# Shaping a minibinder for a plasmid mobilization protein

The binder covers a largely helical surface on a plasmid mobilization protein from Streptomycetaceae. One stretch of this surface is rich in small and polar residues, while the other offers exposed leucines and an aspartate.

Target sequence: MPREQPSPSAFPDRTPRRRTRNPRQRTHKLTIRLSQTEKTEITTAAGQRAVTAARFLSAAGLAAARGSTTVHTNEQLDTAIDELAALRTALSRVGNNINQIAYVLNSGGLPRAGELDRALAALIRLLSRVDDTADALVKKRL

Starting binder, 67 residues: MKERKFLKIQRIILKKIFKKAKENGESEASVELAMDIFLDNFKDYGSSDEDYEELKKVIDKLEKEFL

Predicted starting complex, target first:
């Protein structure tokens, strides 16, 4: 039975390369189902890197398992997008408050005591939430 | 002029924001997002095109200094 070779050429060859030294063979199999679009994207990405789709998938899956990249579900991405949209809205409201304070000062008025300090503190808390949301997307919080 | 005083007030407030963000260890990306939103809000409050561009220059300088 012929075996897959780990070092294919950059484009298809009618005669596969059979000479490889690999002291540990890949003897275990996982089977996945893909949409036509998913298959095309994976096959194209593997071809661009001059590897088989099987090699590409095993490398990508191992990187994800080792924490070198993140695999997200659609629900987790939708939740993160919703949180970021809410954070953008909250940042806009605080920014408007700061602009109103600046206009009061420019007009010779005084804002309420502590109003600027509270607005700045609210802004910093929102920045921390943006960072936490972004970190959750990058790290394996799934 | 009141426009010039306004820019001085905005510069003071912005510098406080950048200092406090750096003190708290906030990421460059989160501060840049907040500054983009702040510029959009400033434009909506009827700033002149000249004042908007000067504020943008102030923000750009502060980002380089603190980020």
């Amino acid at each position: 039975m012929p075996r897959e070779q780990p070092s294919p050429s950059a484009f298809p060859d009618r005669t596969p390369r059979r000479r490889t030294r690999n002291p540990r063979q890949r003897t275990h199999k996982l089977t996945i189902r893909l949409s036509q679009t998913e298959k095309t994207e994976i096959t194209t990405a593997a071809g661009q890197r001059a590897v088989t789709a099987a090699r590409f998938l095993s490398a990508a899956g191992l990187a994800a398992a080792r924490g070198s990249t993140t695999v997200h579900t659609n629900e987790q991405l939708d939740t993160a997008i919703d949180e970021l949209a809410a954070l953008r809205t909250a940042l806009s409201r605080v920014g408007n408050n700061i602009n109103q304070i600046a206009y009061v000062l420019n007009s010779g008025g005084l804002p309420r005591a502590g109003e600027l300090d509270r607005a700045l503190a609210a802004l910093i808390r929102l920045l921390s939430r943006v960072d936490d949301t972004a970190d959750a997307l990058v790290k394996k919080r799934l | 002029m009141k426009e010039r005083k306004f820019l001085k007030i905005q510069r003071i407030i912005l510098k406080k924001i950048f200092k406090k963000a750096k003190e708290n260890g906030e990421s460059e990306a989160s501060v840049e997002l907040a500054m983009d939103i702040f510029l959009d809000n400033f434009k909506d409050y009827g700033s002149s095109d000249e004042d908007y561009e000067e504020l943008k220059k102030v923000i750009d300088k502060l980002e380089k200094e603190f980020l």

Residues numbered 88 and above belong to the target here, and lower numbers belong to the binder. Binder helix 1 runs from target N106 toward I124, a loop passes D131, and helix 2 returns along L91, G95 and N99. All structures and binding effects below come from computation, not from experiments.

Each design is built from, and compared with, the current lead, which is initially the starting binder.

## 1. Q10V

Q10V gives a much poorer predicted binder. In helix 1, Q10 hydrogen-bonds to target N99, which valine's short, nonpolar side chain cannot do. Losing that polar reach may be the problem, although the variant cannot be placed reliably on the target.

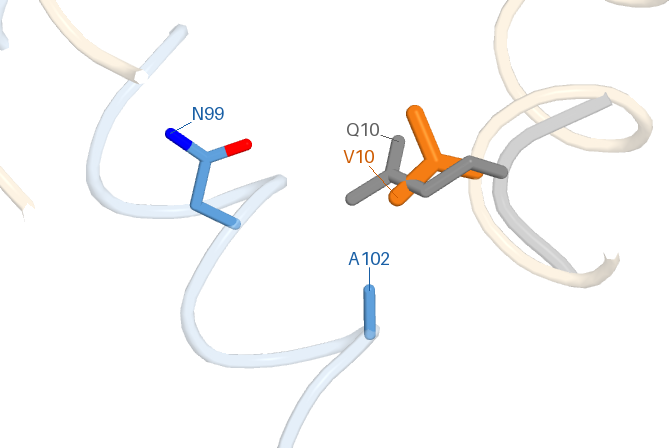
Q10V near target N99 and A102, with the old side chain gray, the new one orange and target residues blue. These views use one predicted model apiece and draw its polar contacts as dashes; the text follows the consensus of the predictions, so the two can differ.

## 2. K2S, V31Y, N41F and Y45H

Together, K2S, V31Y, N41F and Y45H are expected to hurt badly. No dependable binding arrangement emerges. N41 in helix 2 normally hydrogen-bonds to target S92 and N96, and phenylalanine cannot replace those bonds. That makes it a suspect, but the other swaps may contribute.

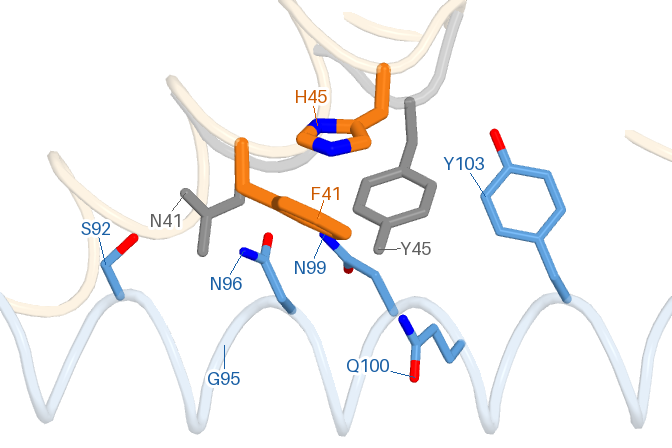
N41F and Y45H, overlaid on the earlier pose, near target S92, N96, N99 and Y103.

## 3. K2M, K16R, E26P and S47P

The design with K2M, K16R, E26P and S47P is predicted to bind more weakly. R16 gains a salt bridge to target D117. In the loop, P26 rests against I124 and L127 but gives up glutamate's hydrogen bonds to S128, and binder L33 loses V130. Proline's rigid backbone may strain the loop, though no swap is isolated.

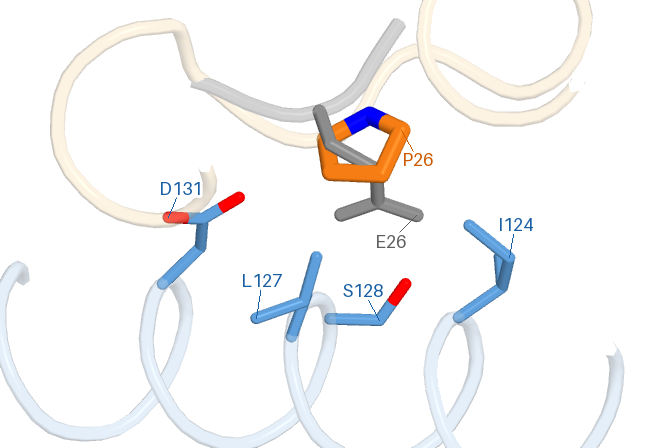
E26P beside target I124, L127, S128 and D131.

## 4. K2R

K2R leaves predicted binding essentially unchanged. K2 only grazes target N106, and arginine keeps the positive charge while making no lasting contact. The starting binder remains the current lead.

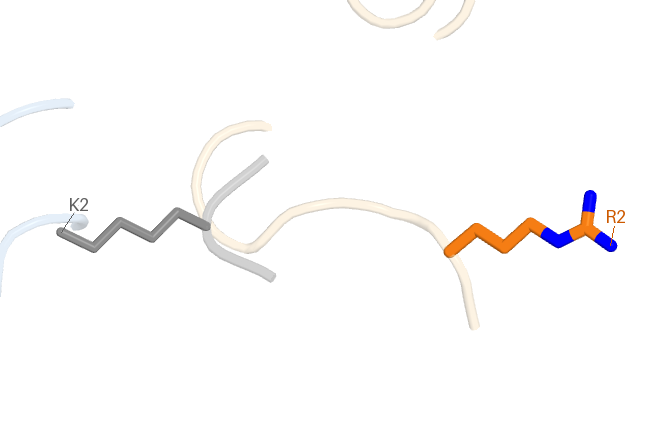
K2R, with the old binder overlaid on the new pose and no target residue close enough to draw.

## 5. E26L

With E26L, predicted binding is about the same. Leucine removes a negative charge near target D131 and lies against I124, L127 and S128, while binder A34 gains contact with L127. The hydrogen bonds to S128 disappear, as do the D40–R88 salt bridge and some packing by F6 and S30. Gains and losses may cancel, and the swap is not kept.

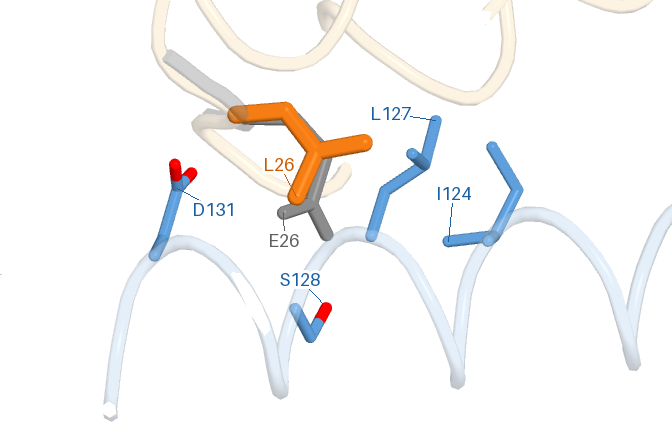
E26L beside target I124, L127, S128 and D131.

## 6. S30H

S30H is expected to hurt severely. Near the start of helix 2, S30 fits against target L127 and V130 and hydrogen-bonds to D131. An imidazole ring may be too large for that space, though the variant's placement is too uncertain to confirm a clash.

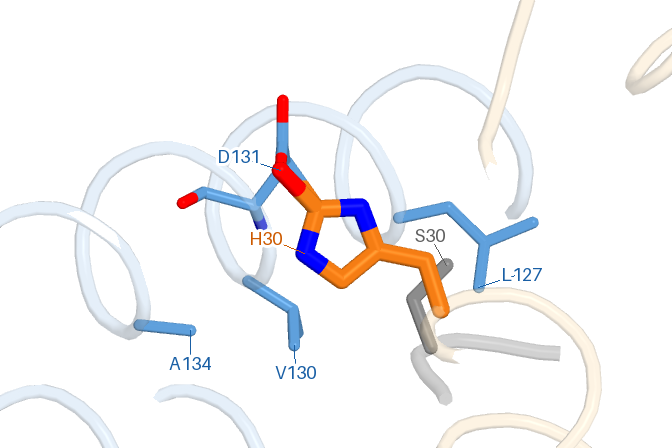
S30H near target L127, V130, D131 and A134.

## 7. E26Y

The E26Y design is a far poorer predicted binder. Like leucine, tyrosine removes the charge near target D131, yet no convincing complex forms. The site beside L127 and S128 may accept an aliphatic side chain more readily than a long, rigid aromatic one.

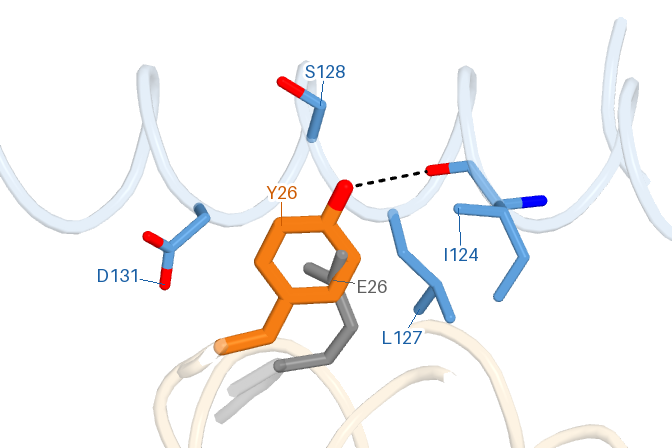
E26Y near target I124, L127, S128 and D131.

## 8. F6Y, F38L, N41L and S47D

Combining F6Y, F38L, N41L and S47D is predicted to make binding much weaker. Y6 keeps packing against target N106 but loses A102 and Y103. L38 still covers G95 but misses I98, and L41 cannot hydrogen-bond to S92 or N96. New contacts from binder N24 and F42 apparently fail to offset these and other losses.

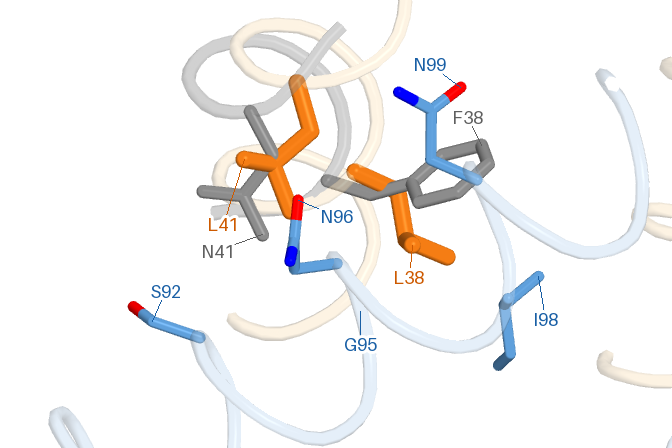
N41L and F38L near target S92, G95, N96 and I98.

## 9. F38T

F38T alone is expected to hurt greatly. F38 in helix 2 lies over target G95 and I98. Because glycine has no side chain, it leaves room that a large ring can fill. Threonine probably leaves that space empty, and the model finds no reliable fit.

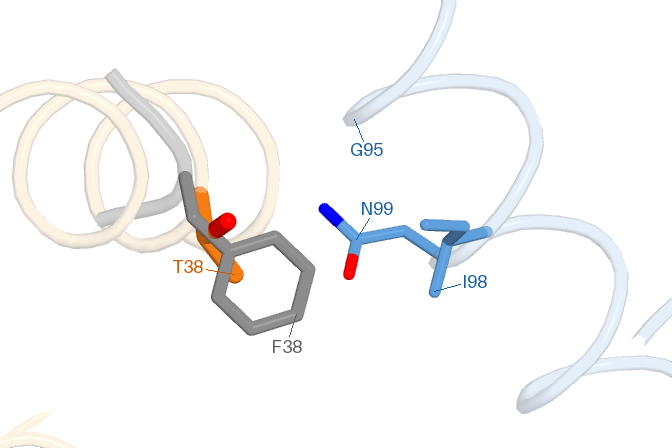
F38T near target G95, I98 and N99.

## 10. L33A, A34E, F42Y and Y45R

L33A, A34E, F42Y and Y45R yield a much poorer predicted binder. With no trustworthy pose, only the old contacts offer clues. Alanine would shorten L33's reach to target L91 and V130, while E34 would put a charge near L91, L123 and L127. Either could be costly, as could the other swaps.

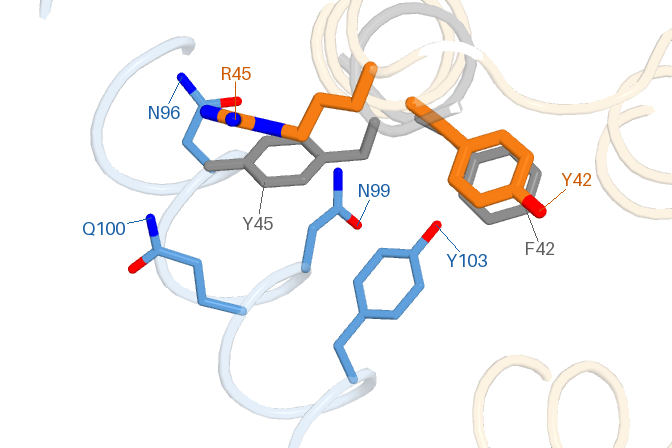
Y45R and F42Y, overlaid on the earlier pose, near target N96, N99, Q100 and Y103.

## 11. F6H, A34G, I37M and F42N

A design carrying F6H, A34G, I37M and F42N is predicted to bind far more weakly. Its position on the target is unresolved. Histidine makes the ring facing A102 and Y103 more polar, methionine reshapes the side chain facing L91, and glycine may loosen helix 2. Their effects cannot be separated.

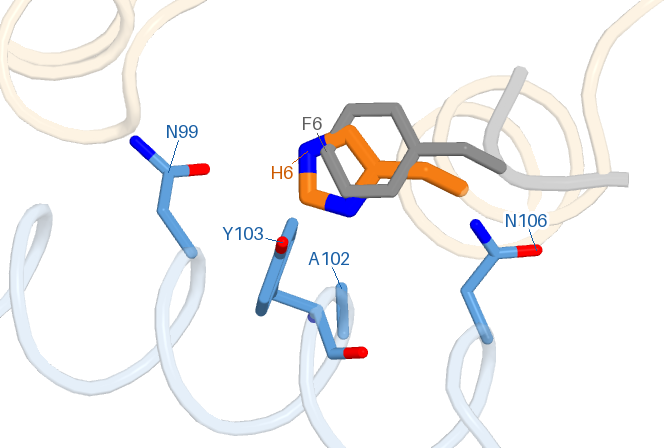
F6H near target N99, A102, Y103 and N106.

## 12. K5R

K5R is expected to neither help nor hurt. K5 in helix 1 brushes target L105 and N106, and arginine brushes only N106. This peripheral site seems to accept either positive side chain, and lysine stays.

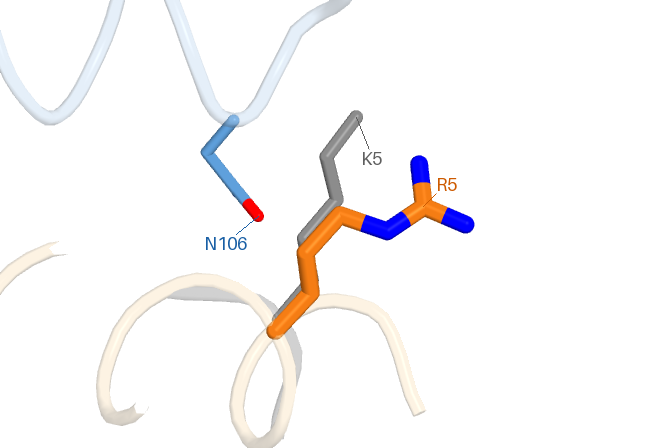
K5R near target N106, with the old binder overlaid on the new pose.

## 13. N41H

N41H makes a poorer predicted binder. Histidine keeps a hydrogen bond to target S92 but loses those to the S92 backbone and N96. Binder F6 also slips off Y103. Asparagine's compact amide seems to match this polar patch better than a ring does.

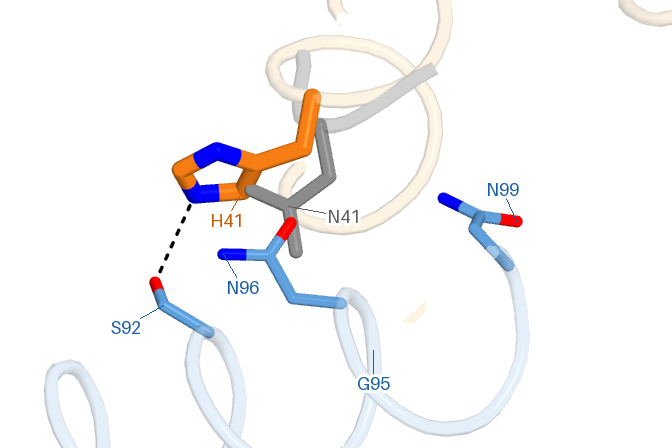
N41H near target S92, G95, N96 and N99.

## 14. Y45H

Y45H has little effect on predicted binding. Y45 in helix 2 rests on target N99, Q100 and Y103, whereas histidine merely skims N96. That packing appears dispensable, so this swap alone is unlikely to explain design 2. The starting binder is still the current lead.

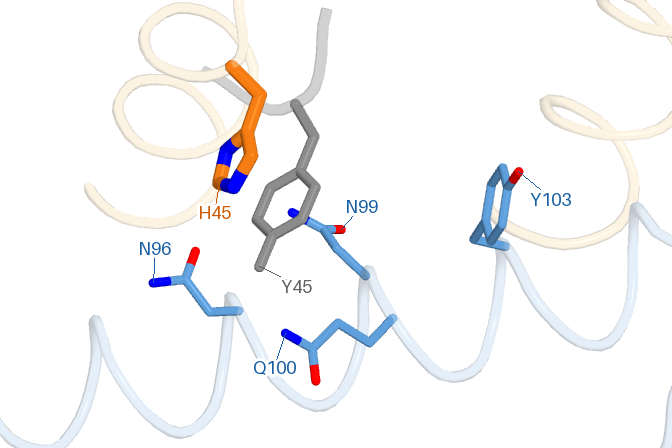
Y45H near target N96, N99, Q100 and Y103.

## 15. E26I

E26I is expected to help, and this design becomes the current lead. Isoleucine trades the hydrogen bonds to target S128 for packing against I124, L127 and S128, and removes the like charge near D131. Binder A34 gains L127, while I13 loses L116 and S30 loses V130.

Leucine reached the same target residues without a predicted benefit, so charge removal cannot be the whole story. Isoleucine's branching near the backbone may suit the loop better, but the contacts do not settle this.

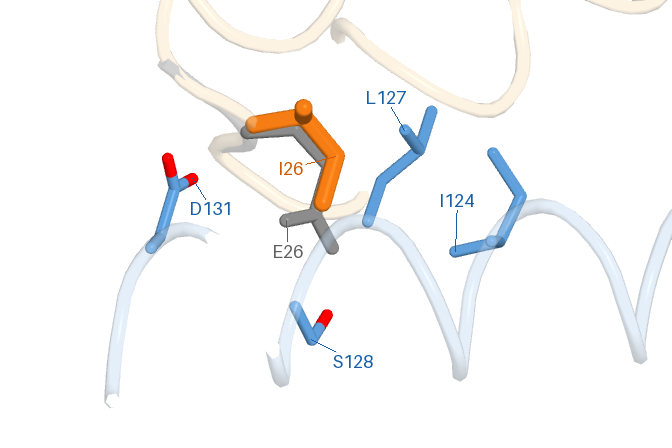
E26I beside target I124, L127, S128 and D131.

## 16. I17W

Adding I17W is predicted to weaken binding sharply. I17 in helix 1 meets target L120 and L123, and tryptophan extends to I124 and L127 as well. Binder I13 regains L116, while N41 loses its hydrogen bond to N96. These contacts do not readily explain so large a drop, though the bulky ring may crowd the interface.

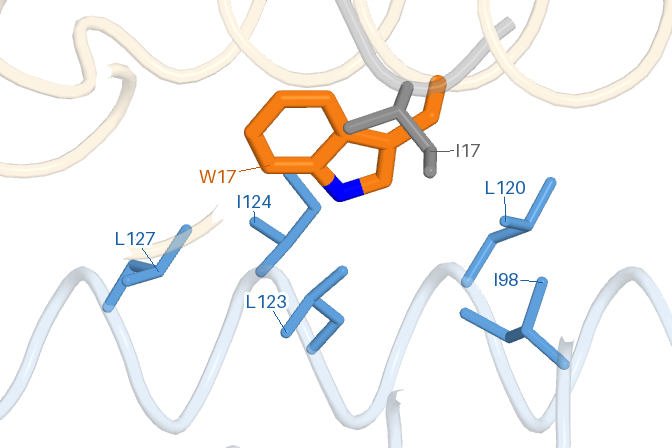
I17W near target I98, L120, L123, I124 and L127.

## 17. I9L, K20R, S30V and F42R

Taken together, I9L, K20R, S30V and F42R are expected to hurt heavily. The binder has no well-defined placement. Valine lacks the hydroxyl that S30 offers target D131, which fits a need for a small polar residue there, but the accompanying swaps leave the cause open.

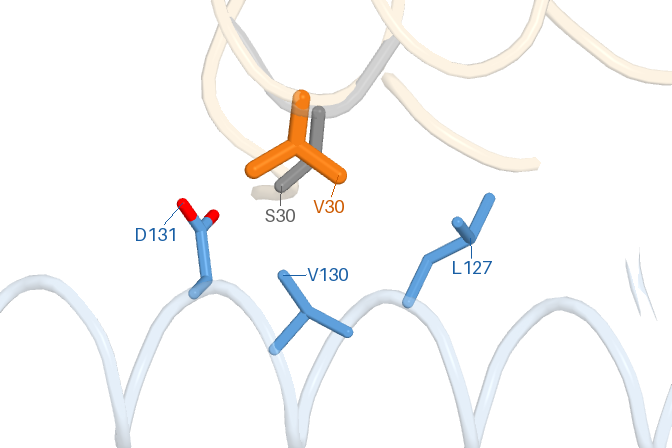
S30V near target L127, V130 and D131.

## 18. M1S, Q10H, G46A and V58I

With M1S, Q10H, G46A and V58I, the design is predicted to bind more tightly and becomes the current lead. In the E26I design, Q10 only grazes target N99 and A102. H10 hydrogen-bonds to N99 and sits against A102. Binder K5 also gains a hydrogen bond to the N106 backbone, and I13 reaches I98 and L116.

Q10H is a plausible contributor, since histidine offers polar atoms that valine lacked. The other swaps make no lasting target contact but could affect the fold, so the credit is shared.

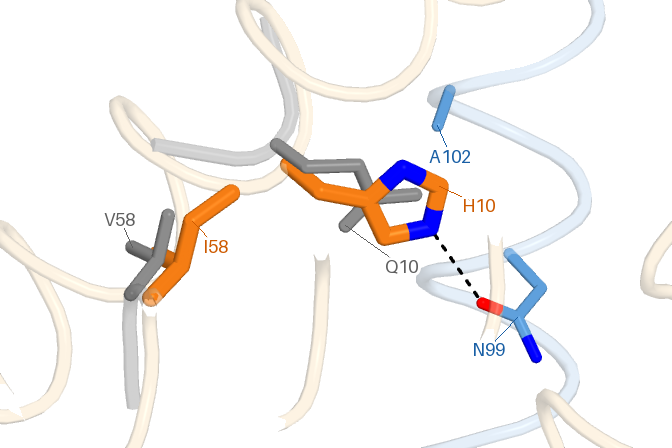
Q10H and V58I, with target N99 and A102 drawn.

## 19. F6N, I9L, K20F and N41T

The set F6N, I9L, K20F and N41T gives a much poorer predicted binder. The pose shifts. N6 hydrogen-bonds to target N106 but gives up packing on A102 and Y103, F20 loses L120, and T41 no longer hydrogen-bonds to S92. Binder K5 and N24 lose contacts too. L9 gains I101 and L116, evidently without making up the difference.

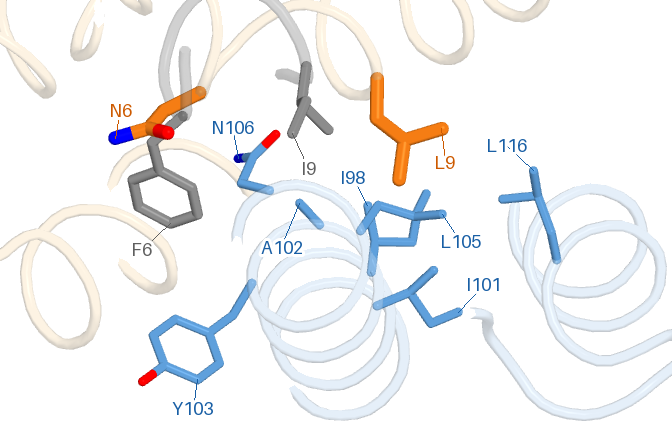
I9L and F6N near target I101, A102, Y103, L105, N106 and L116.

## What this target wants from a binder

Design 18 is the best overall, carrying M1S, Q10H, E26I, G46A and V58I. It is a far better predicted binder than the start, and its interface is modelled with confidence.

Final sequence: SKERKFLKIHRIILKKIFKKAKENGISEASVELAMDIFLDNFKDYASSDEDYEELKKIIDKLEKEFL

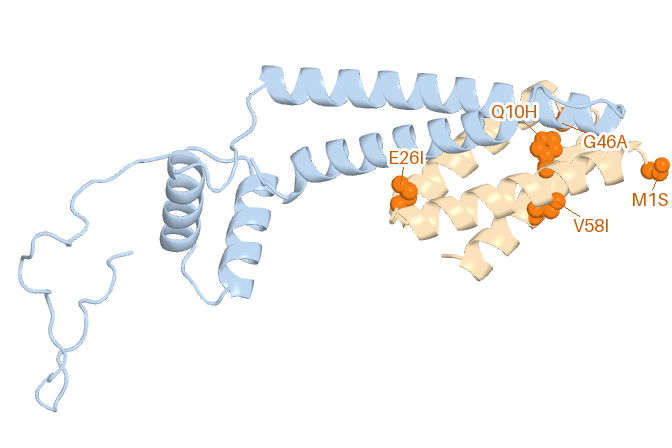
The final complex, with the target pale blue, the binder pale orange and side chains that differ from the start as orange spheres.

The predictions favor a nonpolar core with well-placed polar partners. Binder F38 supplies a large ring over target G95 and I98, I17 a medium aliphatic side chain against L120 and L123, and I26 a branched one against I124 and L127. F6, I9, I13, A34 and I37 extend this packing, although none is tested alone.

For the polar sites, the predictions favor a hydrogen-bonding residue such as histidine at 10 facing target N99, asparagine at 41 facing S92, and a small serine at 30, which joins S27 in bonding to D131. Binder positions 2, 5 and 45 tolerate the conservative swaps tried.

The predictions argue against bulky rings at 17, 26 and 30, shrinking F38, placing valine at 10 or replacing N41. Across these designs, a side chain's fit appears to matter more than how many target residues it touches.